# Mutating a minibinder against DmxR17

The target is DmxR17, from Sordariomycetes.

Target sequence: MASNRPTQDEVLDCQAAFFTWCQSHDSKDWDSLRTCIAPTLRMNYEHMKNQLIELPSEEYAKTAHMNHLDVATQHLVGGIAKWAKTEDEITATFQIRVAKLKYTDNSCTEVKAKANAYGICTVPYRKIDGEWKVAGLKPQMLWVDGNPEVFFGDVKKMSEDMNA

Starting binder sequence: GKKLSDESKRALLAYILFLVQYYGGDDSKRRKIADEIDISEIEDVSDFLEKFRKVLKKNGVSQSVIDLIDNHILSWLTQ

Folding the sequences together gives this model.
């Protein structure tokens, strides 16, 4: 009978792809982010009382870049995950914590606010040209500490940057 | 979801109106959209996005633009 689980090598490859996802955000390396994501991402926000959204990965990468102009992050992923495999998709479910610093401006020198998000994430992976890529996320936020301003841009500064 | 303070509600509204301009490219609707949203009734981000989505659709904003705005706001856990 066929197994419902990925192989050890497949698990390691998926873990490497998601490590690159996290490291890309935390180091603000958006070219690296583009290397670990599938062409289309399924963002499943059902646990946040919203719908499934499918978007081009390039739009996700632009969003991540914009949201990190005046924000620093650290993604800490739990080492234990629940793995499943279908014909062409691997999924992992794991604990995640994201620490965030919001700065007064894009120089990222003076801290304005802090927040920490605590949650569970399910990540689908798809094999694209022989490589396992992150194909979406399904976050389940358990709670958040800190100032919600970390999650919203400075509209005045963003408007000025767009006009420059 | 987390209950929003009045300051956070104002910041969220301003940010979403910016995103409408950024993704939609049509600034002429921004004031009309802002006037149609009563932020005093909003409890959390999910509730706000649902109500905002209805106002955006009423004013002719495409579903693809609405999806980009939703993702921009909701992705904060994983970004």
């Amino acid at each position: 009978m066929a197994s419902n689980r990925p192989t050890q090598d497949e698990v390691l490859d998926c873990q490497a792809a998601f490590f690159t996802w996290c490291q890309s955000h935390d180091s603000k390396d958006w070219d690296s982010l583009r290397t670990c994501i599938a062409p289309t991402l399924r963002m499943n926000y059902e646990h946040m009382k919203n719908q499934l959204i499918e978007l081009p990965s390039e739009e996700y990468a632009k969003t991540a870049h914009m949201n990190h102009l005046d924000v620093a992050t650290q993604h800490l992923v739990g080492g234990i995950a629940k793995w499943a495999k279908t014909e062409d998709e691997i999924t992992a479910t794991f604990q995640i914590r994201v620490a965030k610093l919001k700065y007064t401006d894009n120089s990222c020198t003076e801290v304005k606010a802090k927040a920490n998000a605590y949650g569970i994430c399910t990540v689908p992976y798809r094999k694209i040209d022989g490589e396992w890529k992150v194909a979406g996320l399904k976050p389940q936020m358990l709670w958040v500490d800190g100032n919600p301003e970390v999650f919203f841009g400075d509209v005045k500064k963003m408007s000025e940057d767009m006009n420059a | 979801g987390k209950k929003l303070s009045d300051e956070s509600k104002r910041a969220l509204l301003a940010y979403i109106l910016f995103l409408v301009q950024y993704y939609g490219g049509d600034d002429s609707k921004r004031r009309k959209i802002a006037d149609e949203i009563d932020i005093s009734e909003i409890e959390d981000v999910s509730d706000f996005l649902e109500k905002f989505r209805k106002v955006l659709k009423k004013n002719g904003v495409s579903q693809s633009v609405i999806d980009l705005i939703d993702n921009h706001i909701l992705s904060w856990l994983t970004q």

Every structure here is modeled, and every verdict on binding is a prediction from those models, not a measurement.

## 1. A11→R and W76→I

The predicted affinity of the A11→R, W76→I variant increases. In helix 1, R11 brushes the target's E149 and V150 as well as F152, which alanine already grazed. In helix 4, I76 keeps a backbone hydrogen bond to target K100 and contact with F151, but trades A117, M141 and V144 for F152. A compact hydrophobic side chain may suit these phenylalanines, though neither mutation can be credited alone. This candidate becomes the template.

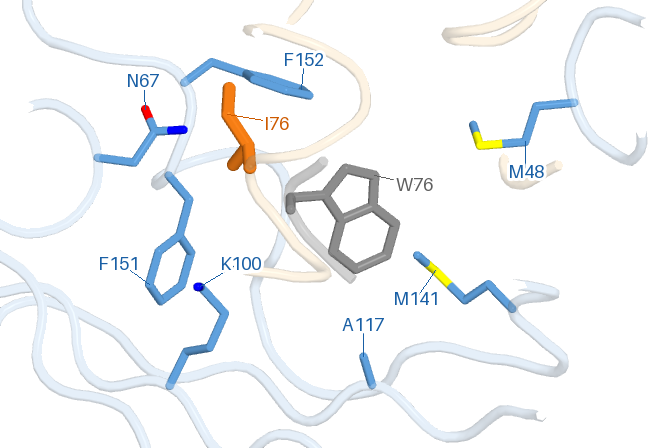
W76→I near target K100, M141, F151 and F152, with the old side chain gray, the new one orange and target residues blue. Here and below, any dashes link polar atoms that lie close in one sampled model; the text goes by what most predictions agree on, which may be fewer bonds.

## 2. Y23→D and L49→T

With Y23→D and L49→T, predicted binding weakens sharply, and the complex cannot be modeled reliably. In the template, Y23 of helix 1 hydrogen-bonds to target T63, while the binder's L49, in helix 3, makes no consistent target contact. Losing the tyrosine is the more obvious suspect, but threonine could also unsettle helix 3. The template stays.

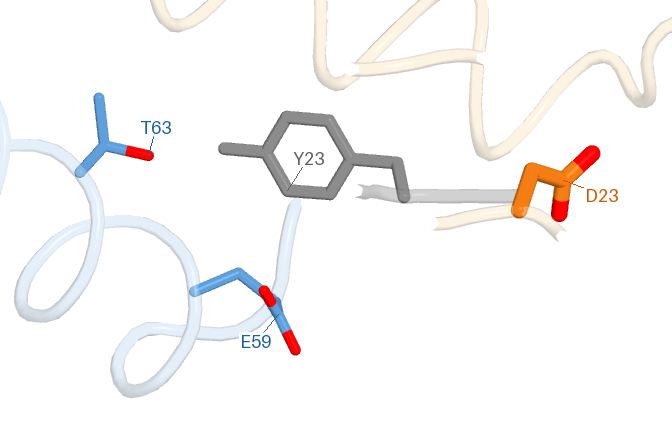
Y23→D overlaid on the template's pose, beside target E59 and T63.

## 3. R11→M and F18→L

Against the template, R11→M with F18→L is predicted to make a much poorer binder, with no dependable placement on the target. Methionine removes the charge near target E149, and leucine removes a helix 1 ring that lay against target M66, M158 and S159. Either loss could be responsible, and both mutations are dropped.

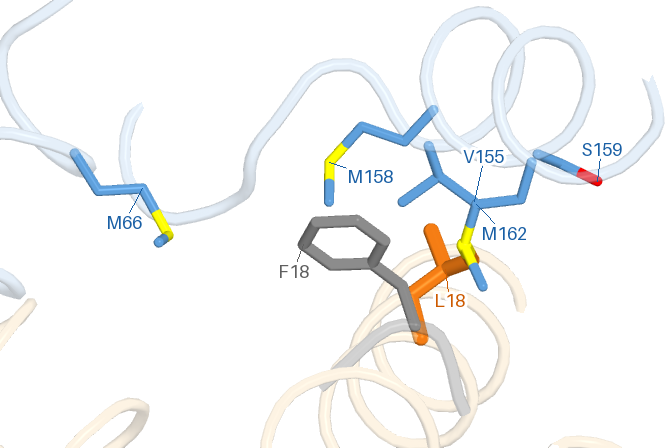
F18→L among target M66, V155, M158, S159 and M162.

## 4. Y23→S

For Y23→S, the predicted verdict is a severely impaired binder, whose position on the target is uncertain. Serine keeps a hydroxyl but holds it much closer to the backbone. Together with the aspartate result, this suggests that the site needs tyrosine's reach to target T63, or the bulk of its ring. Y23 stays.

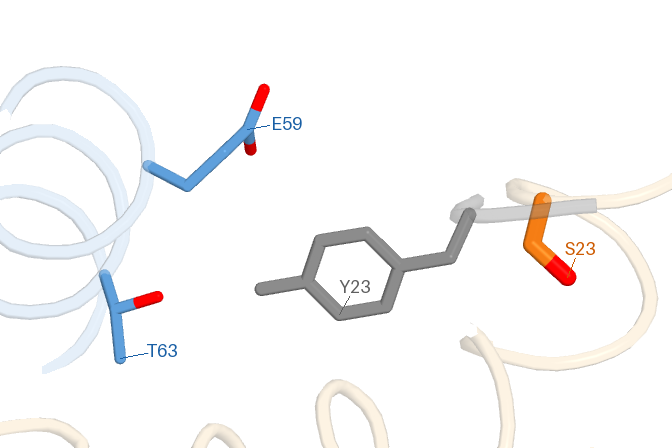
Y23→S superimposed on the template's pose, near target E59 and T63.

## 5. F18→Y and I76→V

The F18→Y and I76→V pair is roughly neutral for predicted affinity. Y18 keeps target M158 but loses M66 and S159. V76 preserves isoleucine's contacts with target F151 and F152 and the backbone bond to K100. These conservative changes seem tolerated, although opposing effects could cancel. The template is unchanged.

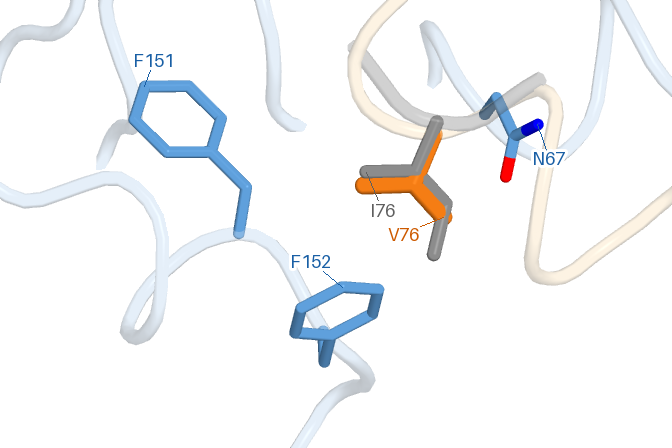
I76→V next to target N67, F151 and F152.

## 6. L19→K

Basically, L19→K pushes predicted binding steeply downward, and no trustworthy complex emerges. L19, in helix 1, only grazes target M66, so lost contact hardly explains the drop. Lysine may put a charge somewhere poorly hydrated, or disturb the binder's own core. Leucine is kept.

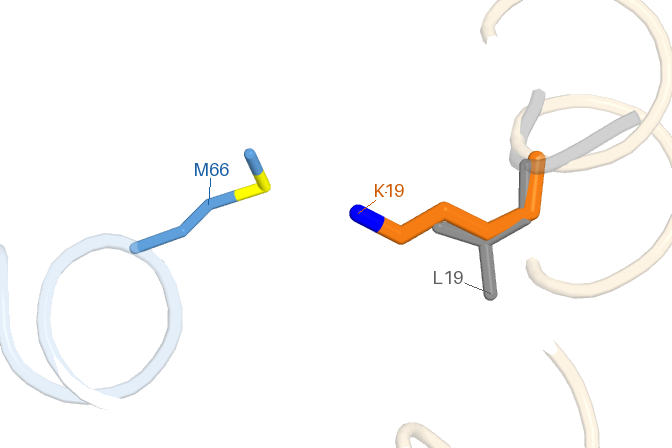
L19→K beside target M66.

## 7. L77→I

The L77→I variant's modeled affinity increases. At the end of helix 4, leucine rested against target M141, V144 and P148, whereas isoleucine meets F152. Its neighbors shift too: the binder's I73 gains target F152, I76 gains N67 and T78 gains M48, though T78 loses its backbone bond to H75. Branching closer to the backbone may seat this whole segment better around F152. This candidate is the new template.

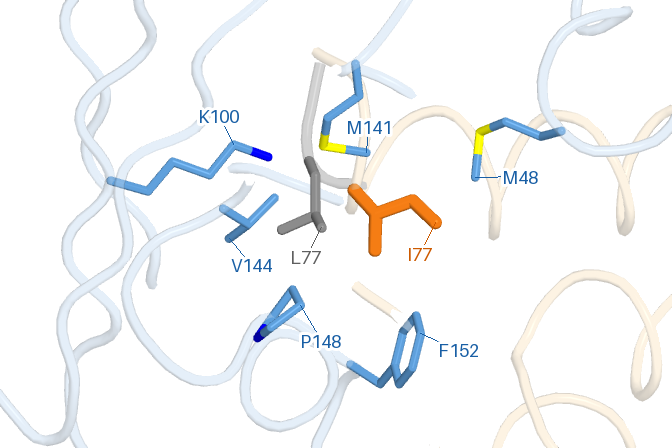
L77→I with target M141, V144, P148 and F152.

## 8. D67→E

With D67→E, predicted binding holds steady. Both acids, in helix 4, lean on target I53. That nonpolar side chain offers no charge partner, so lengthening the acid probably has little to gain. The template keeps D67.

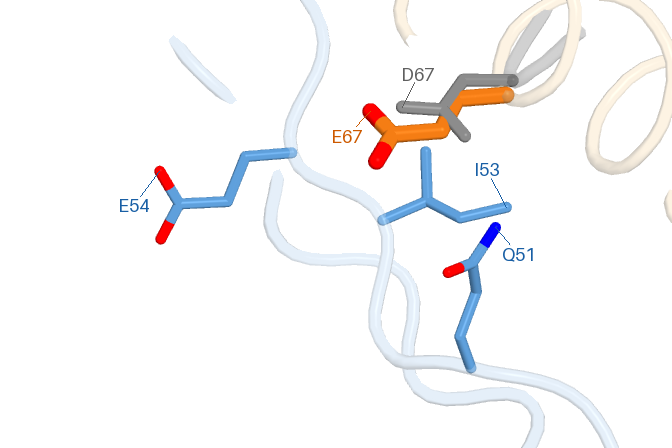
D67→E near target Q51, I53 and E54.

## 9. Y22→K

Compared with the template, Y22→K is predicted to leave a poorer binder. The helix 1 tyrosine lies against target M66, while lysine contacts M162 instead. Methionine pairs well with aromatic rings, and lysine's long, flexible chain is probably only a partial substitute. The mutation is set aside.

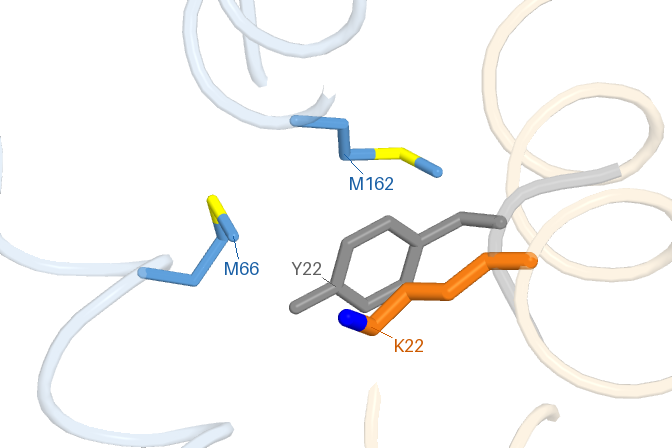
Y22→K with target M66 and M162.

## 10. Y22→V

The computed verdict on Y22→V is a badly impaired binder, which the model cannot place with confidence. Valine is hydrophobic but much shorter than tyrosine or lysine, and may simply fall short of target M66 and M162. Y22 remains.

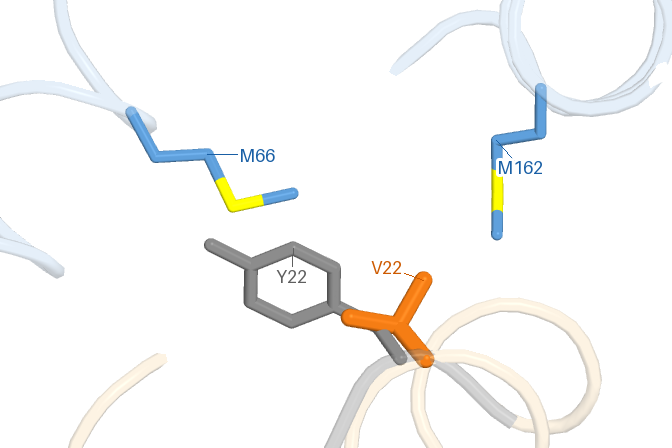
Y22→V laid onto the template's pose, alongside target M66 and M162.

## 11. R53→H

The R53→H mutation reduces predicted affinity. The binder's R53, in helix 3, lightly touches target K49, and histidine makes no lasting contact. Elsewhere, the binder's I73 loses target F152 and T78 loses M48, while Y15 regains a hydrogen bond to N67. Arginine's reach may help position the binder, though so light a contact is a thin explanation. The template stands.

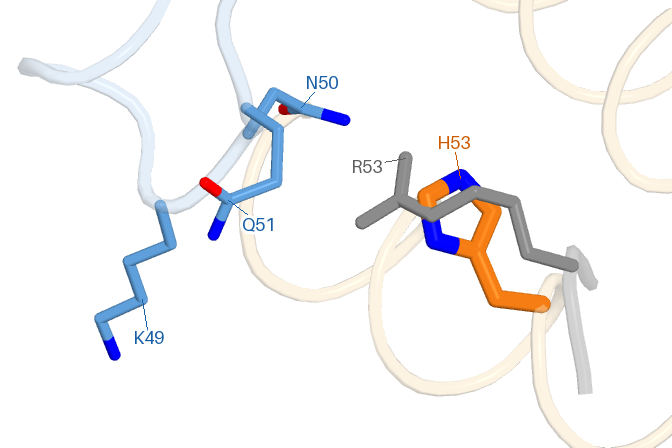
R53→H near target K49, N50 and Q51.

## 12. A14→L and L74→F

Together, A14→L and L74→F push predicted binding far downward. In helix 1, L14 grazes target V155 just as alanine did. In helix 4, F74 keeps target Y45 and M48 and adds N50, but the binder's F18 loses M66 and I73 loses F152. Extra bulk at either site may nudge the helices out of place. Neither mutation is carried forward.

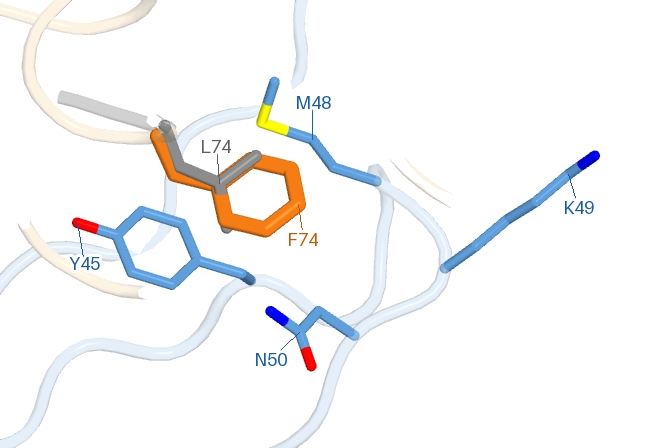
L74→F among target Y45, M48, K49 and N50.

## 13. K3→I

The K3→I variant's predicted affinity is maintained. Lysine, in the binder's N-terminal loop, brushes target E149, and isoleucine has no regular target contact. Any attraction between those opposite charges is probably weak at this edge of the interface. The template keeps K3.

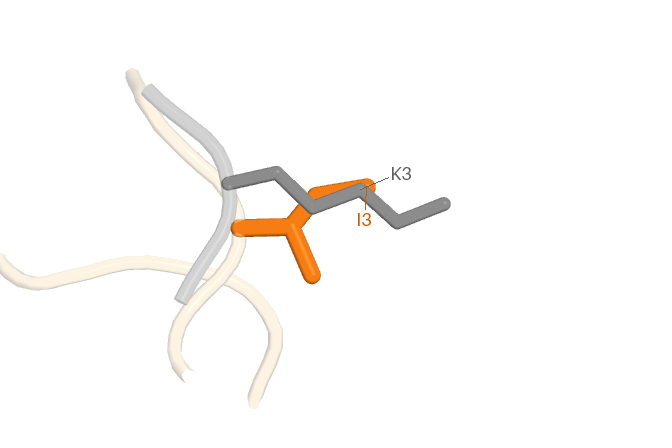
K3→I, with no target residue close enough to be drawn.

## 14. R11→A and R53→F

With R11→A and R53→F, modeled binding weakens greatly. In this template, R11 hydrogen-bonds to the backbone of target F152, despite lying near the like-charged K112. Alanine only skims F152, and F53, like histidine before it, loses touch with target K49. The binder's S46 also loses its bond to the backbone of target M48. Both arginines may be useful, but their shares cannot be separated here. Both stay.

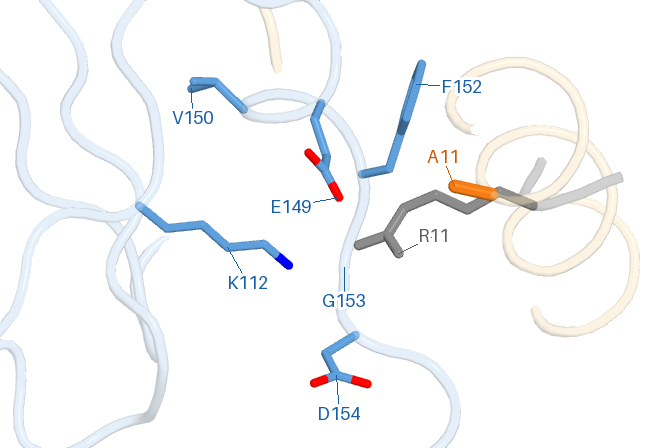
R11→A near target K112, E149, V150 and F152.

## 15. Y22→I

Relative to the template, Y22→I is predicted to give a far poorer binder, without a reliable bound arrangement. Isoleucine is larger than valine, yet still lacks tyrosine's length and flat face for target M66. Hydrophobicity alone appears insufficient here, and the template is retained.

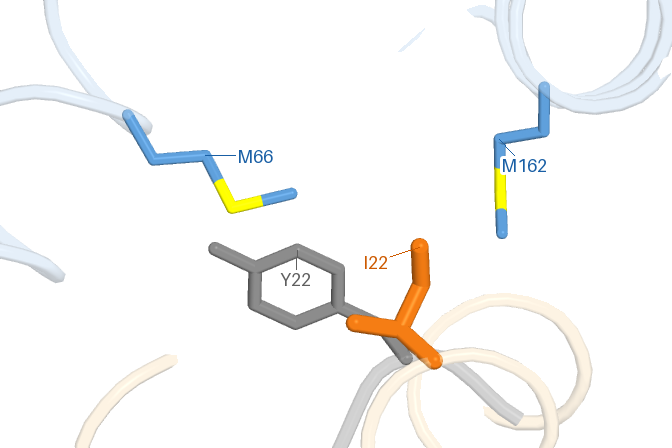
Y22→I overlaid on the template's pose, with target M66 and M162.

## 16. A14→S

For A14→S, the modeled verdict is an equivalent binder. Serine touches target V155 as lightly as alanine does. The position seems to accept a small side chain, polar or not, which is consistent with the bulkier leucine having contributed to the earlier drop. A14 stays in the template.

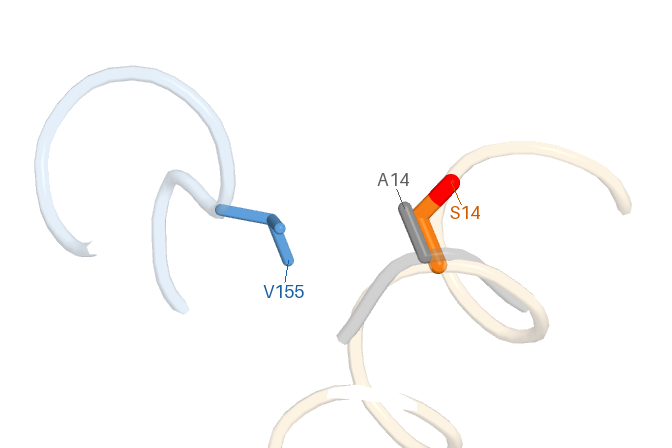
A14→S beside target V155.

## 17. L12→F and Y22→L

The L12→F and Y22→L pair greatly reduces predicted affinity and leaves the binder's placement in doubt. In helix 1, L12 sits against target F152, where a larger ring might crowd it. Leucine at 22 removes the ring from target M66, which could account for the result given the other mutations there. L12→F therefore cannot be judged alone, and the template is unchanged.

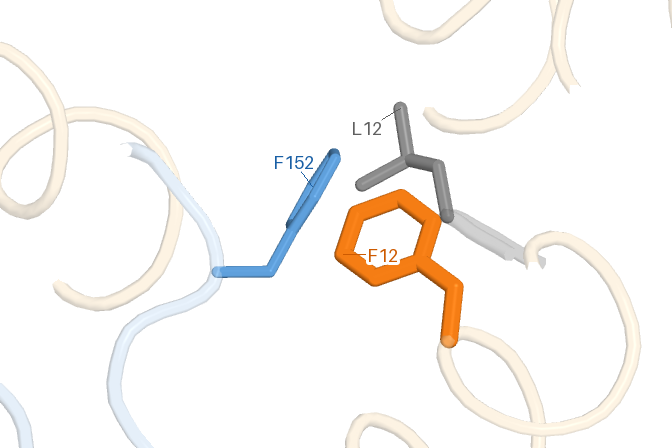
L12→F next to target F152.

## 18. Q79→F

Basically, Q79→F pushes predicted binding upward. The binder's C-terminal glutamine hydrogen-bonded to target Y45 and Y60 and touched L137. Phenylalanine gives these up, keeps the backbone bond to target H75, and settles among the strand residues I96, V98, A117, Y118, G119, C121, P139 and M141. The binder's T78 also gains a backbone bond to target K100. Burying a ring in this largely nonpolar pocket probably outweighs the lost polar bonds. This candidate becomes the template.

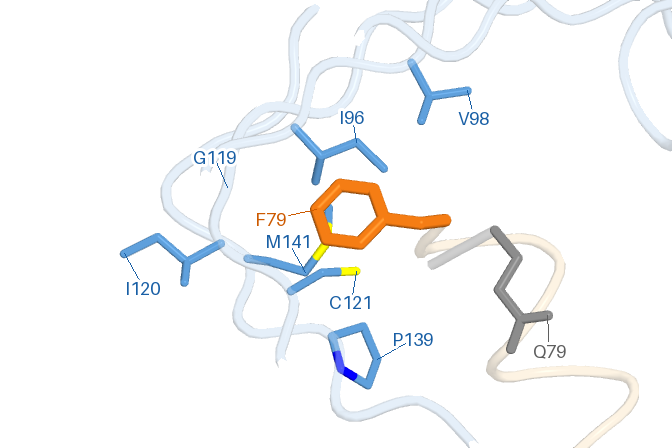
Q79→F among target I96, V98, G119, C121, P139 and M141.

## The final design

The best design overall carries A11→R, W76→I, L77→I and Q79→F. It is predicted to bind far better than the starting binder, and its interface is modeled with confidence.

Final binder sequence: GKKLSDESKRRLLAYILFLVQYYGGDDSKRRKIADEIDISEIEDVSDFLEKFRKVLKKNGVSQSVIDLIDNHILSIITF

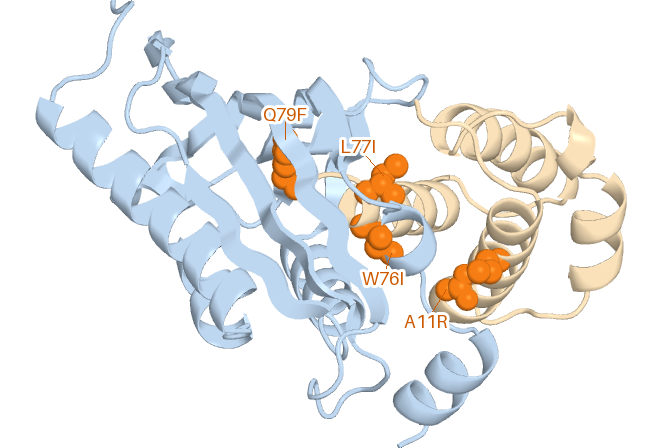
The whole final complex, with the target pale blue, the binder pale orange and side chains that differ from the start as orange spheres.

## What DmxR17 wants from a binder

The predictions favor a hydrophobic C-terminal end on the binder. Phenylalanine at 79 fills the target's strand-lined pocket, while compact, branched side chains at 76 and 77 join the binder's L12, Y15 and I73 around target F152.

Along helix 1, they favor aromatic rings: F18 against target M66, V155 and M158, Y22 against M66 and M162, and Y23 hydrogen-bonded to T63. Arginine is preferred at binder position 53 and probably at 11, though 11 was never mutated alone. The binder's S46, N71 and H72 supply hydrogen bonds to the target's M48 backbone, Y45 and N67, but remain untested.

The models argue against aliphatic side chains or lysine at binder position 22, short polar ones at 23, lysine at 19, and enlarging 14 and 74 together. Positions 3 and 67 tolerate the mutations tried, as 14 tolerates serine, with no predicted gain.